The binder, a nanobody, covers a patch of helices and loops on a helix-turn-helix transcriptional regulator from Chryseobacterium. The patch mixes nonpolar side chains with lysines and a glutamate.

Target sequence: KMIQEKLRTLRKQKKMSQETMAKILSTDTSSYSRKENGKSKIHDDEWEKLAKALEVSVDDIKESEFSGNCSQ

Starting nanobody: QVQLVESGGGLVQAGGSLRLSCAASGFTFSSYNSRWYRQAPGKEREWVAAIFAGIDITYYADSVKGRFTISRDNAKNTVYLQMNSLKPEDTAVYYCNVALARSGGTYEAYWGQGTQVTVSA

Structure prediction before any mutation:
């Protein structure tokens, strides 16, 4: 588990709330917050939805293996 | 060829309403997120509203929440901005925007020509 710093930074740069991101994933805001804070896993299909909503690649928002990624 | 054509702007008194339209060709709105922006003279362009691809989740700037509604008509390949309770500070050129996915995972922005909205006191 790891804090999703790239995701958080880009979301804030695009002025999107966690509530909006939660709606994109069909979940509630607290569940999204846990995902962004590294307390819950973001699955591959969820990464795709987030990247599409933010109009970037998954690589732009997902932490790299060399940035301390604890799961693959 | 990708084109976005805005229409529906004009002069309206404060408290009035306008509906802006953005007709698209060269892509389908159902496949891509769509946004409205606006720019007043001497100010930076600012985001106003968005509707997300494949689902009708909408998102608004705080300054327009409750007054503006973005919507999409997939049959007409058109996105709308219904603007109610207009204020003089809403005066701006309004732009329709889409970002289309390109190979390599990048997105390329396309803009319409803009339509002028002027709200008199």
């Amino acid at each position: 588990k790891m804090i999703q710093e790239k995701l958080r930074t880009l979301r804030k740069q695009k002025k999107m709330s966690q509530e909006t991101m939660a709606k994109i994933l069909s979940t509630d805001t607290s569940s999204y917050s846990r995902k962004e804070n590294g307390k819950s896993k973001i699955h591959d299909d969820e990464w795709e939805k987030l990247a599409k909503a933010l109009e970037v690649s998954v690589d732009d928002i997902k932490e790299s293996e060399f940035s301390g990624n604890c799961s693959q | 060829q990708v084109q976005l054509v805005e229409s529906g702007g004009g002069l309206v008194q404060a408290g009035g309403s306008l509906r802006l339209s953005c007709a698209a060709s060269g892509f389908t709105f159902s496949s891509y997120n769509s946004r409205w922006y606006r720019q007043a003279p001497g100010k930076e362009r600012e985001w106003v509203a968005a509707i997300f691809a494949g689902i009708d989740i909408t998102y608004y700037a705080d300054s327009v929440k409750g007054r503006f509604t973005i919507s999409r008509d997939n049959a007409k390949n058109t996105v709308y901005l219904q603007m109610n309770s207009l204020k003089p500070e809403d005066t701006a050129v309004y732009y329709c925007n889409v970002a289309l996915a390109r190979s390599g995972g990048t997105y390329e922005a396309y803009w319409g020509q803009g339509t002028q909205v002027t709200v008199s006191a």

Numbering runs sequentially along each chain, without an antibody scheme. Structures and outcomes alike are computer predictions, untested by experiment.

Initially, the binder's CDR1 loop meets target E55 through N33 and R35. In CDR2, F52, I57 and Y59 together cover target M16, T20, K23, I24 and A53. In CDR3, A99 touches target E55, and Y107 lies against E55 and V56.

## Round 1: positions 29 and 53

What follows from changing the binder's F to I at position 29 and A to G at position 53? Predicted binding is improved, and both changes are kept. Position 29, in CDR1, has no steady target contact either way, and position 53, in CDR2, still only grazes target K52. Binder A99 loses its contact with target E55. These contacts do not explain the gain.

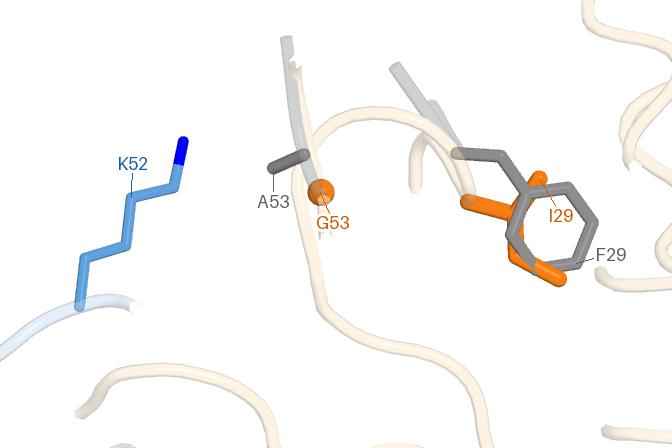
F to I at 29 and A to G at 53 near target K52, with old side chains gray, new ones orange and target residues blue. The close-ups each come from a single predicted structure, whose polar contacts are dashed; a bond that most other predictions lack is treated as absent in the text.

## Round 2: position 53

How does G to Y at position 53 compare? Predicted binding is essentially unchanged, so glycine stays. The tyrosine rests on target K52 and A53 and hydrogen-bonds to the K49 backbone. Binder S31 and Y59 gain hydrogen bonds, but N33 loses its bond to the target K52 backbone and Y59 leaves target M16. Gains and losses may cancel.

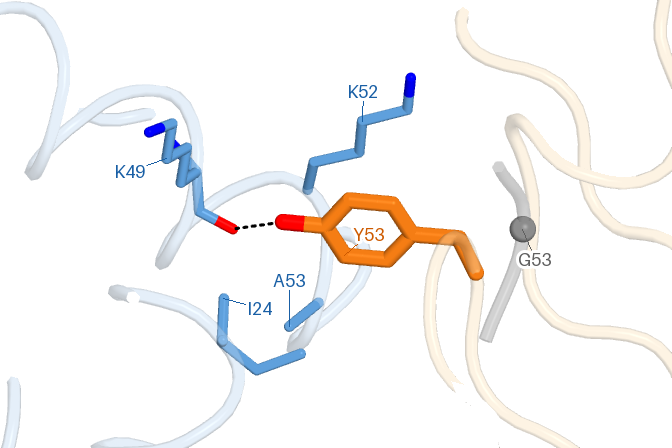
G to Y at 53, with target I24, K49, K52 and A53.

## Round 3: positions 33 and 52

What about N to A at position 33 with F to R at position 52? The pair is computed to be strongly unfavorable, leaving no reliable binding pose. Alanine cannot make N33's hydrogen bonds to target E55 and the K52 and A53 backbone, while arginine brings charge to F52's largely nonpolar site. Either could be responsible.

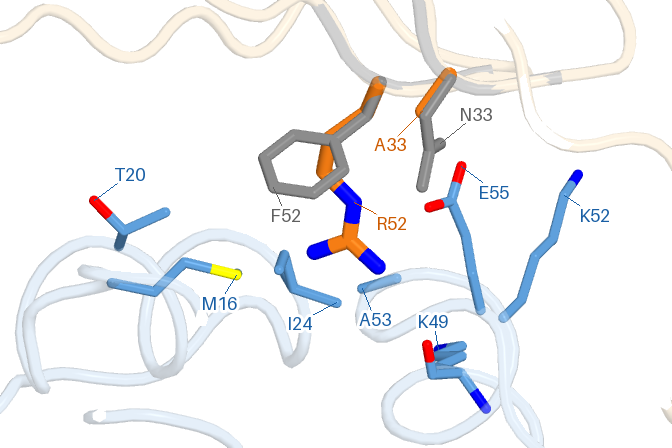
N to A at 33 and F to R at 52, overlaid on the earlier pose beside target M16, I24, A53 and E55.

## Round 4: positions 52 and 57

Does F to I at position 52 with I to M at position 57 matter? The score is about level, and neither is kept. Binder I52 retains target M16 and T20 but loses I24 and A53, while the longer M57 reaches E19 and T20 as well as K23. Binder Y59 gains hydrogen bonds to target S17, and N33 loses one to K52. Contacts seem to be redistributed without net benefit.

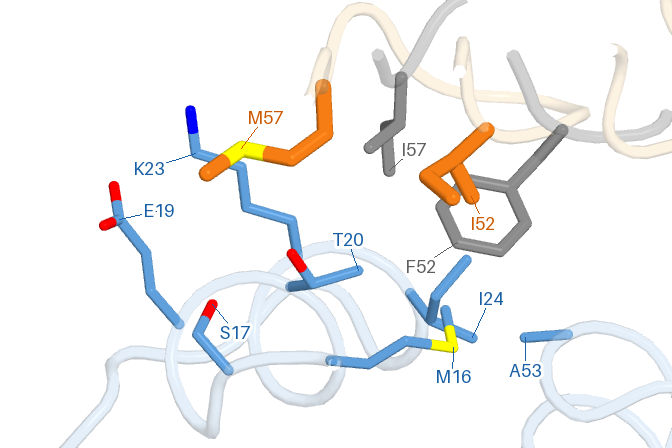
F to I at 52 and I to M at 57, with target M16, E19, T20, K23 and I24.

## Round 5: positions 59 and 107

How do Y to H at position 59 and Y to M at position 107 fare? They are far inferior by the score, and the model cannot place the binder confidently. One tyrosine covered target M16 and T20, the other E55 and V56. Smaller histidine and flexible methionine may not replace those broad rings, though their effects cannot be separated.

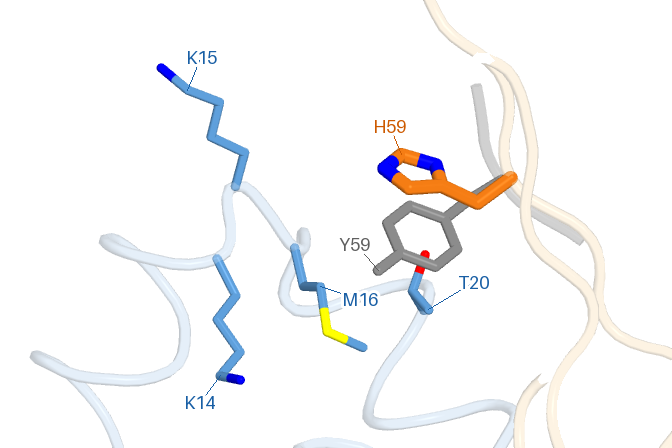
Y to H at 59, with target K14, K15, M16 and T20.

## Round 6: positions 33 and 107

And N to D at position 33 with Y to P at position 107? Predicted binding is sharply reduced, with no dependable pose. Aspartate lacks asparagine's hydrogen-bond donor and would put negative charge beside target E55. Proline removes the ring that lay on target E55 and V56. Both are plausible costs.

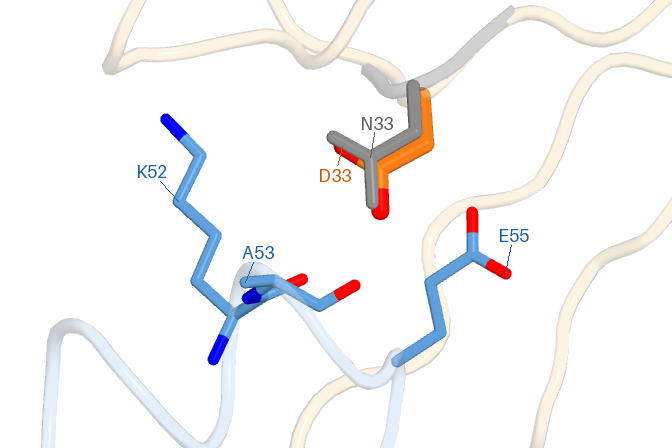
N to D at 33, overlaid on the earlier pose beside target K52, A53 and E55.

## Round 7: positions 35 and 54

What comes of R to A at position 35 and G to Y at position 54? The result is computed to be highly unfavorable, and the pose becomes uncertain. Alanine cannot form R35's salt bridge to target E55. Tyrosine might also crowd CDR2, where glycine only brushed target K52.

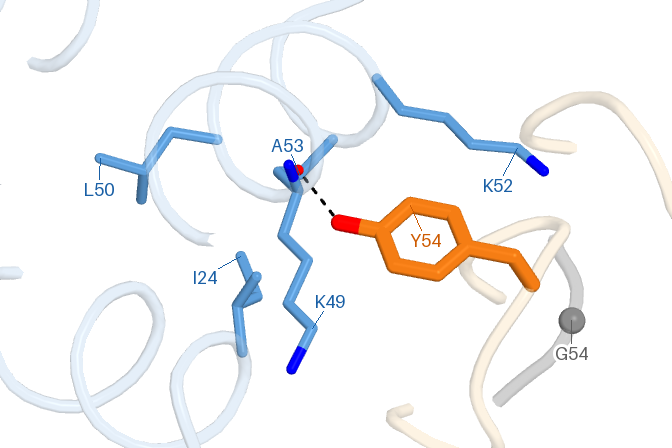
G to Y at 54, with target I24, K49, L50, K52 and A53.

## Round 8: position 57

What does I to T at position 57 do alone? Predicted binding is reduced. Both residues touch target K23, but threonine is smaller and carries a hydroxyl. A lysine's stem is hydrocarbon, so it probably suits a fully nonpolar neighbor better.

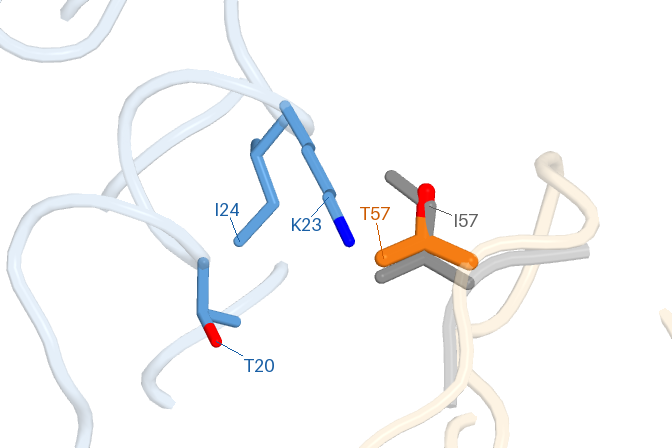
I to T at 57, with target T20, K23 and I24.

## Round 9: positions 35 and 107

Where do R to K at position 35 and Y to N at position 107 lead? The variant is much inferior by the score and has no trustworthy pose. Lysine keeps the charge facing target E55 but lacks arginine's reach and forked tip. Small, polar asparagine offers little cover for target V56. The pairing leaves open whether lysine alone would serve.

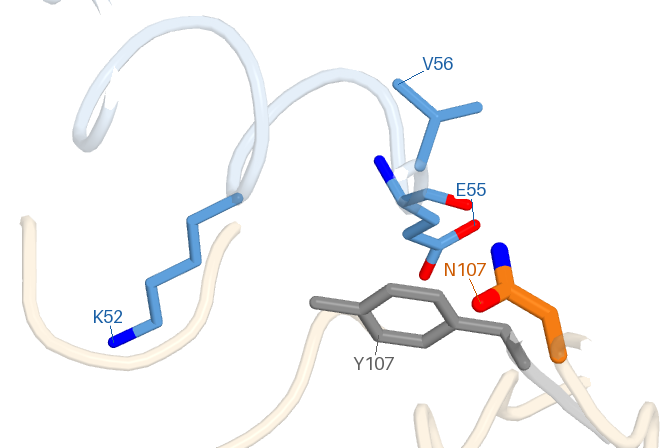
Y to N at 107, overlaid on the earlier pose beside target K52, E55 and V56.

## Round 10: positions 52 and 107

What happens with F to S at position 52 and Y to R at position 107? Predicted binding is greatly reduced, and no convincing pose emerges. Serine would leave the surface around target M16 and I24 uncovered. Arginine could in principle pair with target E55, but nothing here suggests that this offsets removing both aromatic rings.

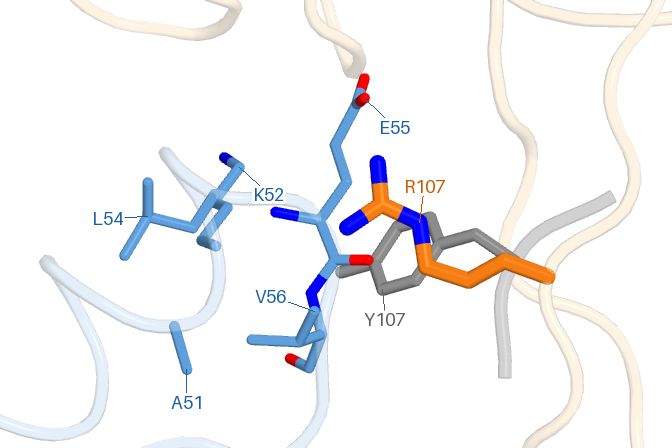
Y to R at 107, overlaid on the earlier pose beside target K52, L54, E55 and V56.

## Round 11: position 35

How does R to L at position 35 fare? It is computed to be very unfavorable, again without a reliable pose. This change stands alone, so it shows that the prediction depends on position 35. The likely reason is that nonpolar leucine cannot form the salt bridge to target E55.

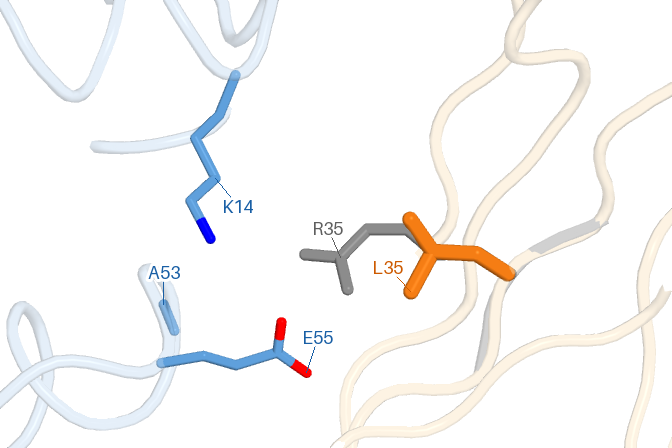
R to L at 35, overlaid on the earlier pose beside target K14, A53 and E55.

## Round 12: positions 53 and 57

What of G to W at position 53 with I to W at position 57? By the score, this is far inferior, and the binder's placement is uncertain. The old residues grazed target K52 and rested on K23, respectively. Two tryptophans may overcrowd CDR2, although tyrosine was tolerated at 53, so bulk there is not always costly.

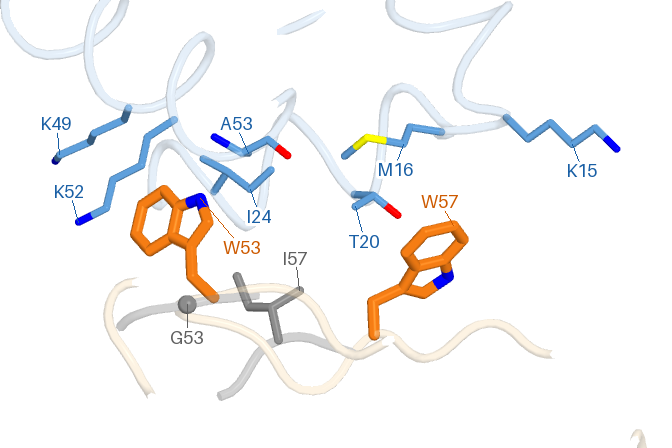
G to W at 53 and I to W at 57, with target M16, T20, I24, K52 and A53.

## Round 13: positions 31 and 57

What is the effect of S to E at position 31 and I to V at position 57? The pair is superior by the score and joins the best design so far. Binder V57 touches target I24 as well as K23, and resembles threonine in size without the hydroxyl. E31, in CDR1, only skims target K52, as serine did, though its charge may suit that lysine. Neither change can be credited alone.

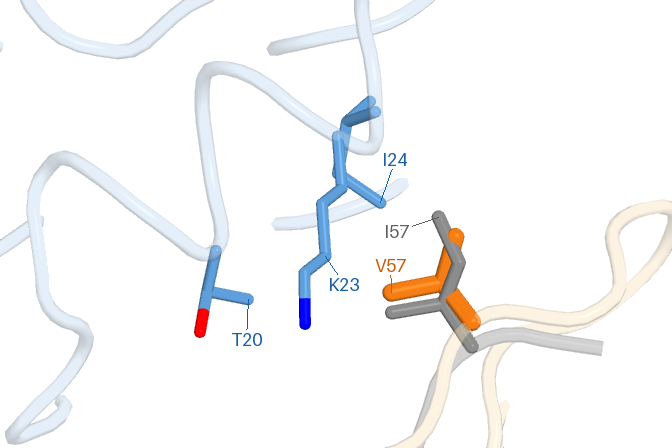
I to V at 57, with target T20, K23 and I24.

## Round 14: positions 33 and 54

How do N to K at position 33 and G to E at position 54 compare? Predicted binding is reduced, so both are dropped. Binder E54 gains a salt bridge to target K52. K33 still touches target E55 and bonds to the A53 backbone, but loses asparagine's hydrogen bonds to E55 and the K52 backbone. That loss may outweigh the new charge pair.

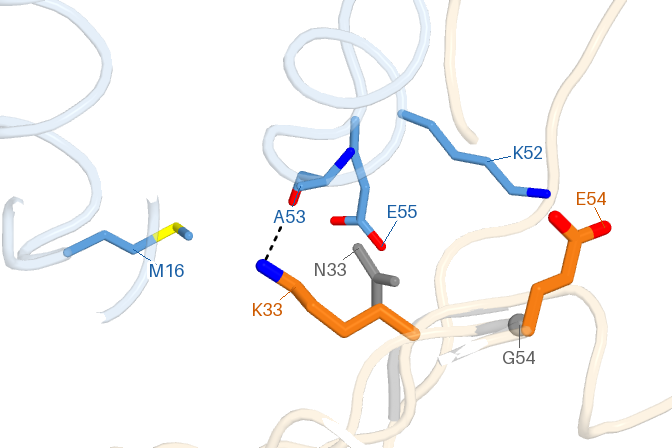
N to K at 33 and G to E at 54, with target M16, K52, A53 and E55.

## Round 15: position 52

What does F to L at position 52 bring? It is computed to be favorable and is carried forward. Leucine keeps target I24 but gives up M16, T20 and A53, and binder N33 loses its bond to the target K52 backbone. Meanwhile, binder Y59 and framework W47 settle against target K15. The smaller nonpolar side chain may let the binder seat differently.

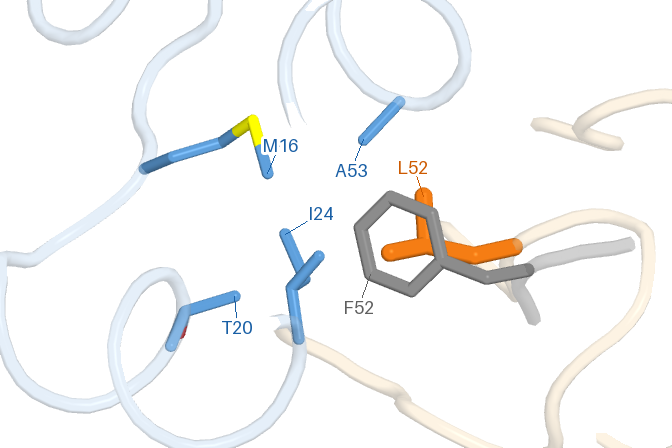
F to L at 52, with target M16, T20, I24 and A53.

## Round 16: position 107

What about Y to P at position 107 by itself? Predicted binding is heavily reduced. Proline still touches target E55 but no longer V56. Lost coverage, perhaps with a more constrained CDR3 backbone, is the likely cause, consistent with the poor results of every pair that replaced this tyrosine.

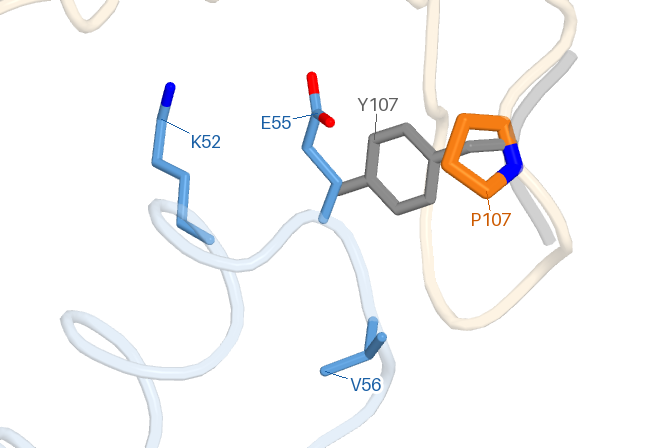
Y to P at 107, with target K52, E55 and V56.

## Round 17: position 100

Does L to I at position 100 make a difference? Predicted binding is practically unchanged, and leucine remains. Neither residue at this CDR3 position holds a steady target contact. Binder Y107 loses target V56 without an evident penalty, so that contact alone probably does not explain round 16.

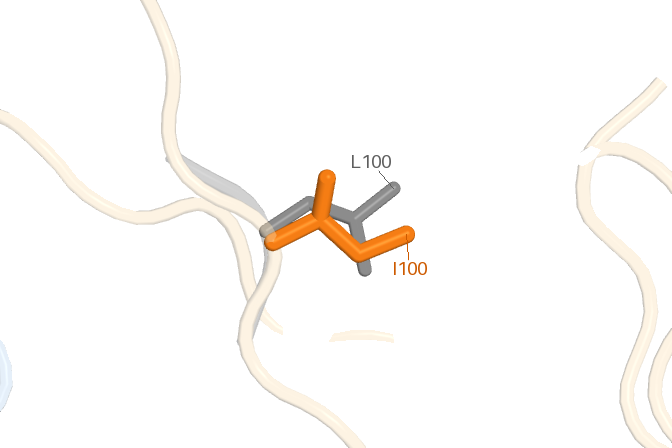
L to I at 100, with no target residue near enough to draw.

## Round 18: positions 54 and 57

How do G to E at position 54 and V to I at position 57 fare? The score barely moves, and neither is adopted. Binder E54 forms a salt bridge with target K52, and I57 touches I24 as well as K23, but binder E31 loses a backbone hydrogen bond to K52. The exchange appears even, hinting that K33 was the costly change in round 14.

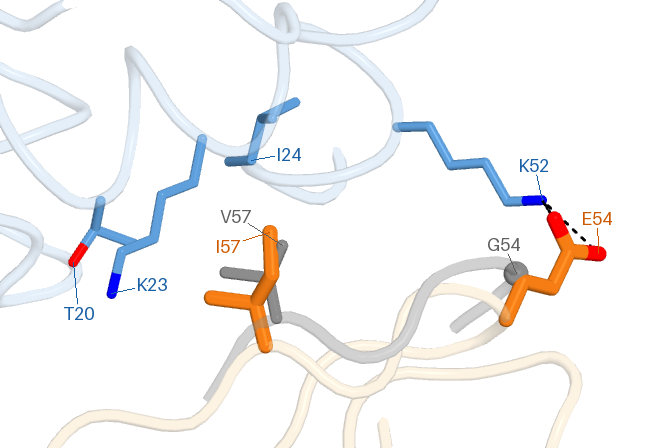
G to E at 54 and V to I at 57, with target T20, K23, I24 and K52.

## What the target wants

The best design overall comes from round 15 and is far superior to the start by the score, with a confidently predicted interface. It carries I29, E31, L52, G53 and V57.

Final sequence: QVQLVESGGGLVQAGGSLRLSCAASGFTISEYNSRWYRQAPGKEREWVAAILGGIDVTYYADSVKGRFTISRDNAKNTVYLQMNSLKPEDTAVYYCNVALARSGGTYEAYWGQGTQVTVSA

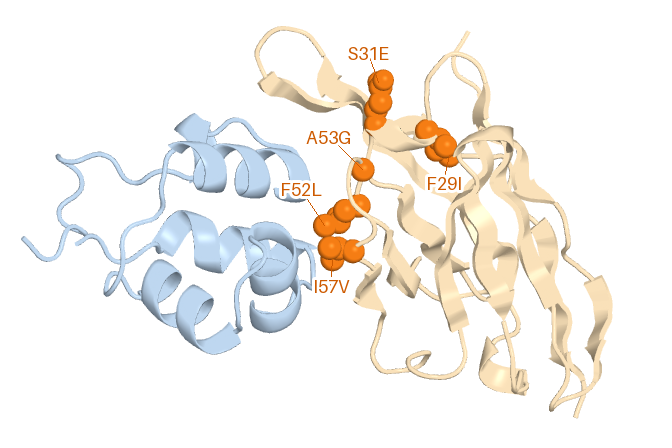
The final complex, with the target pale blue, the binder pale orange and side chains that differ from the start as orange spheres.

The predictions favor surrounding target E55 with a salt bridge from binder R35, hydrogen bonding from N33 and the ring of Y107. Changes made singly support R35 and Y107, while the evidence for N33 comes only from pairs.

On the neighboring surface, they favor medium-sized nonpolar side chains: binder L52 and I55 on target I24, and valine or isoleucine at 57 on target K23. The binder's aromatic W47 and Y59 cover target K15, with Y59 extending over M16 and T20.

The predictions argue against removing the charge at binder position 35, proline at 107 and threonine at 57. Less certainly, they disfavor polar residues at 52 and paired tryptophans in CDR2. Extra contacts around target K52 bring no clear computed gain when existing hydrogen bonds are lost in exchange.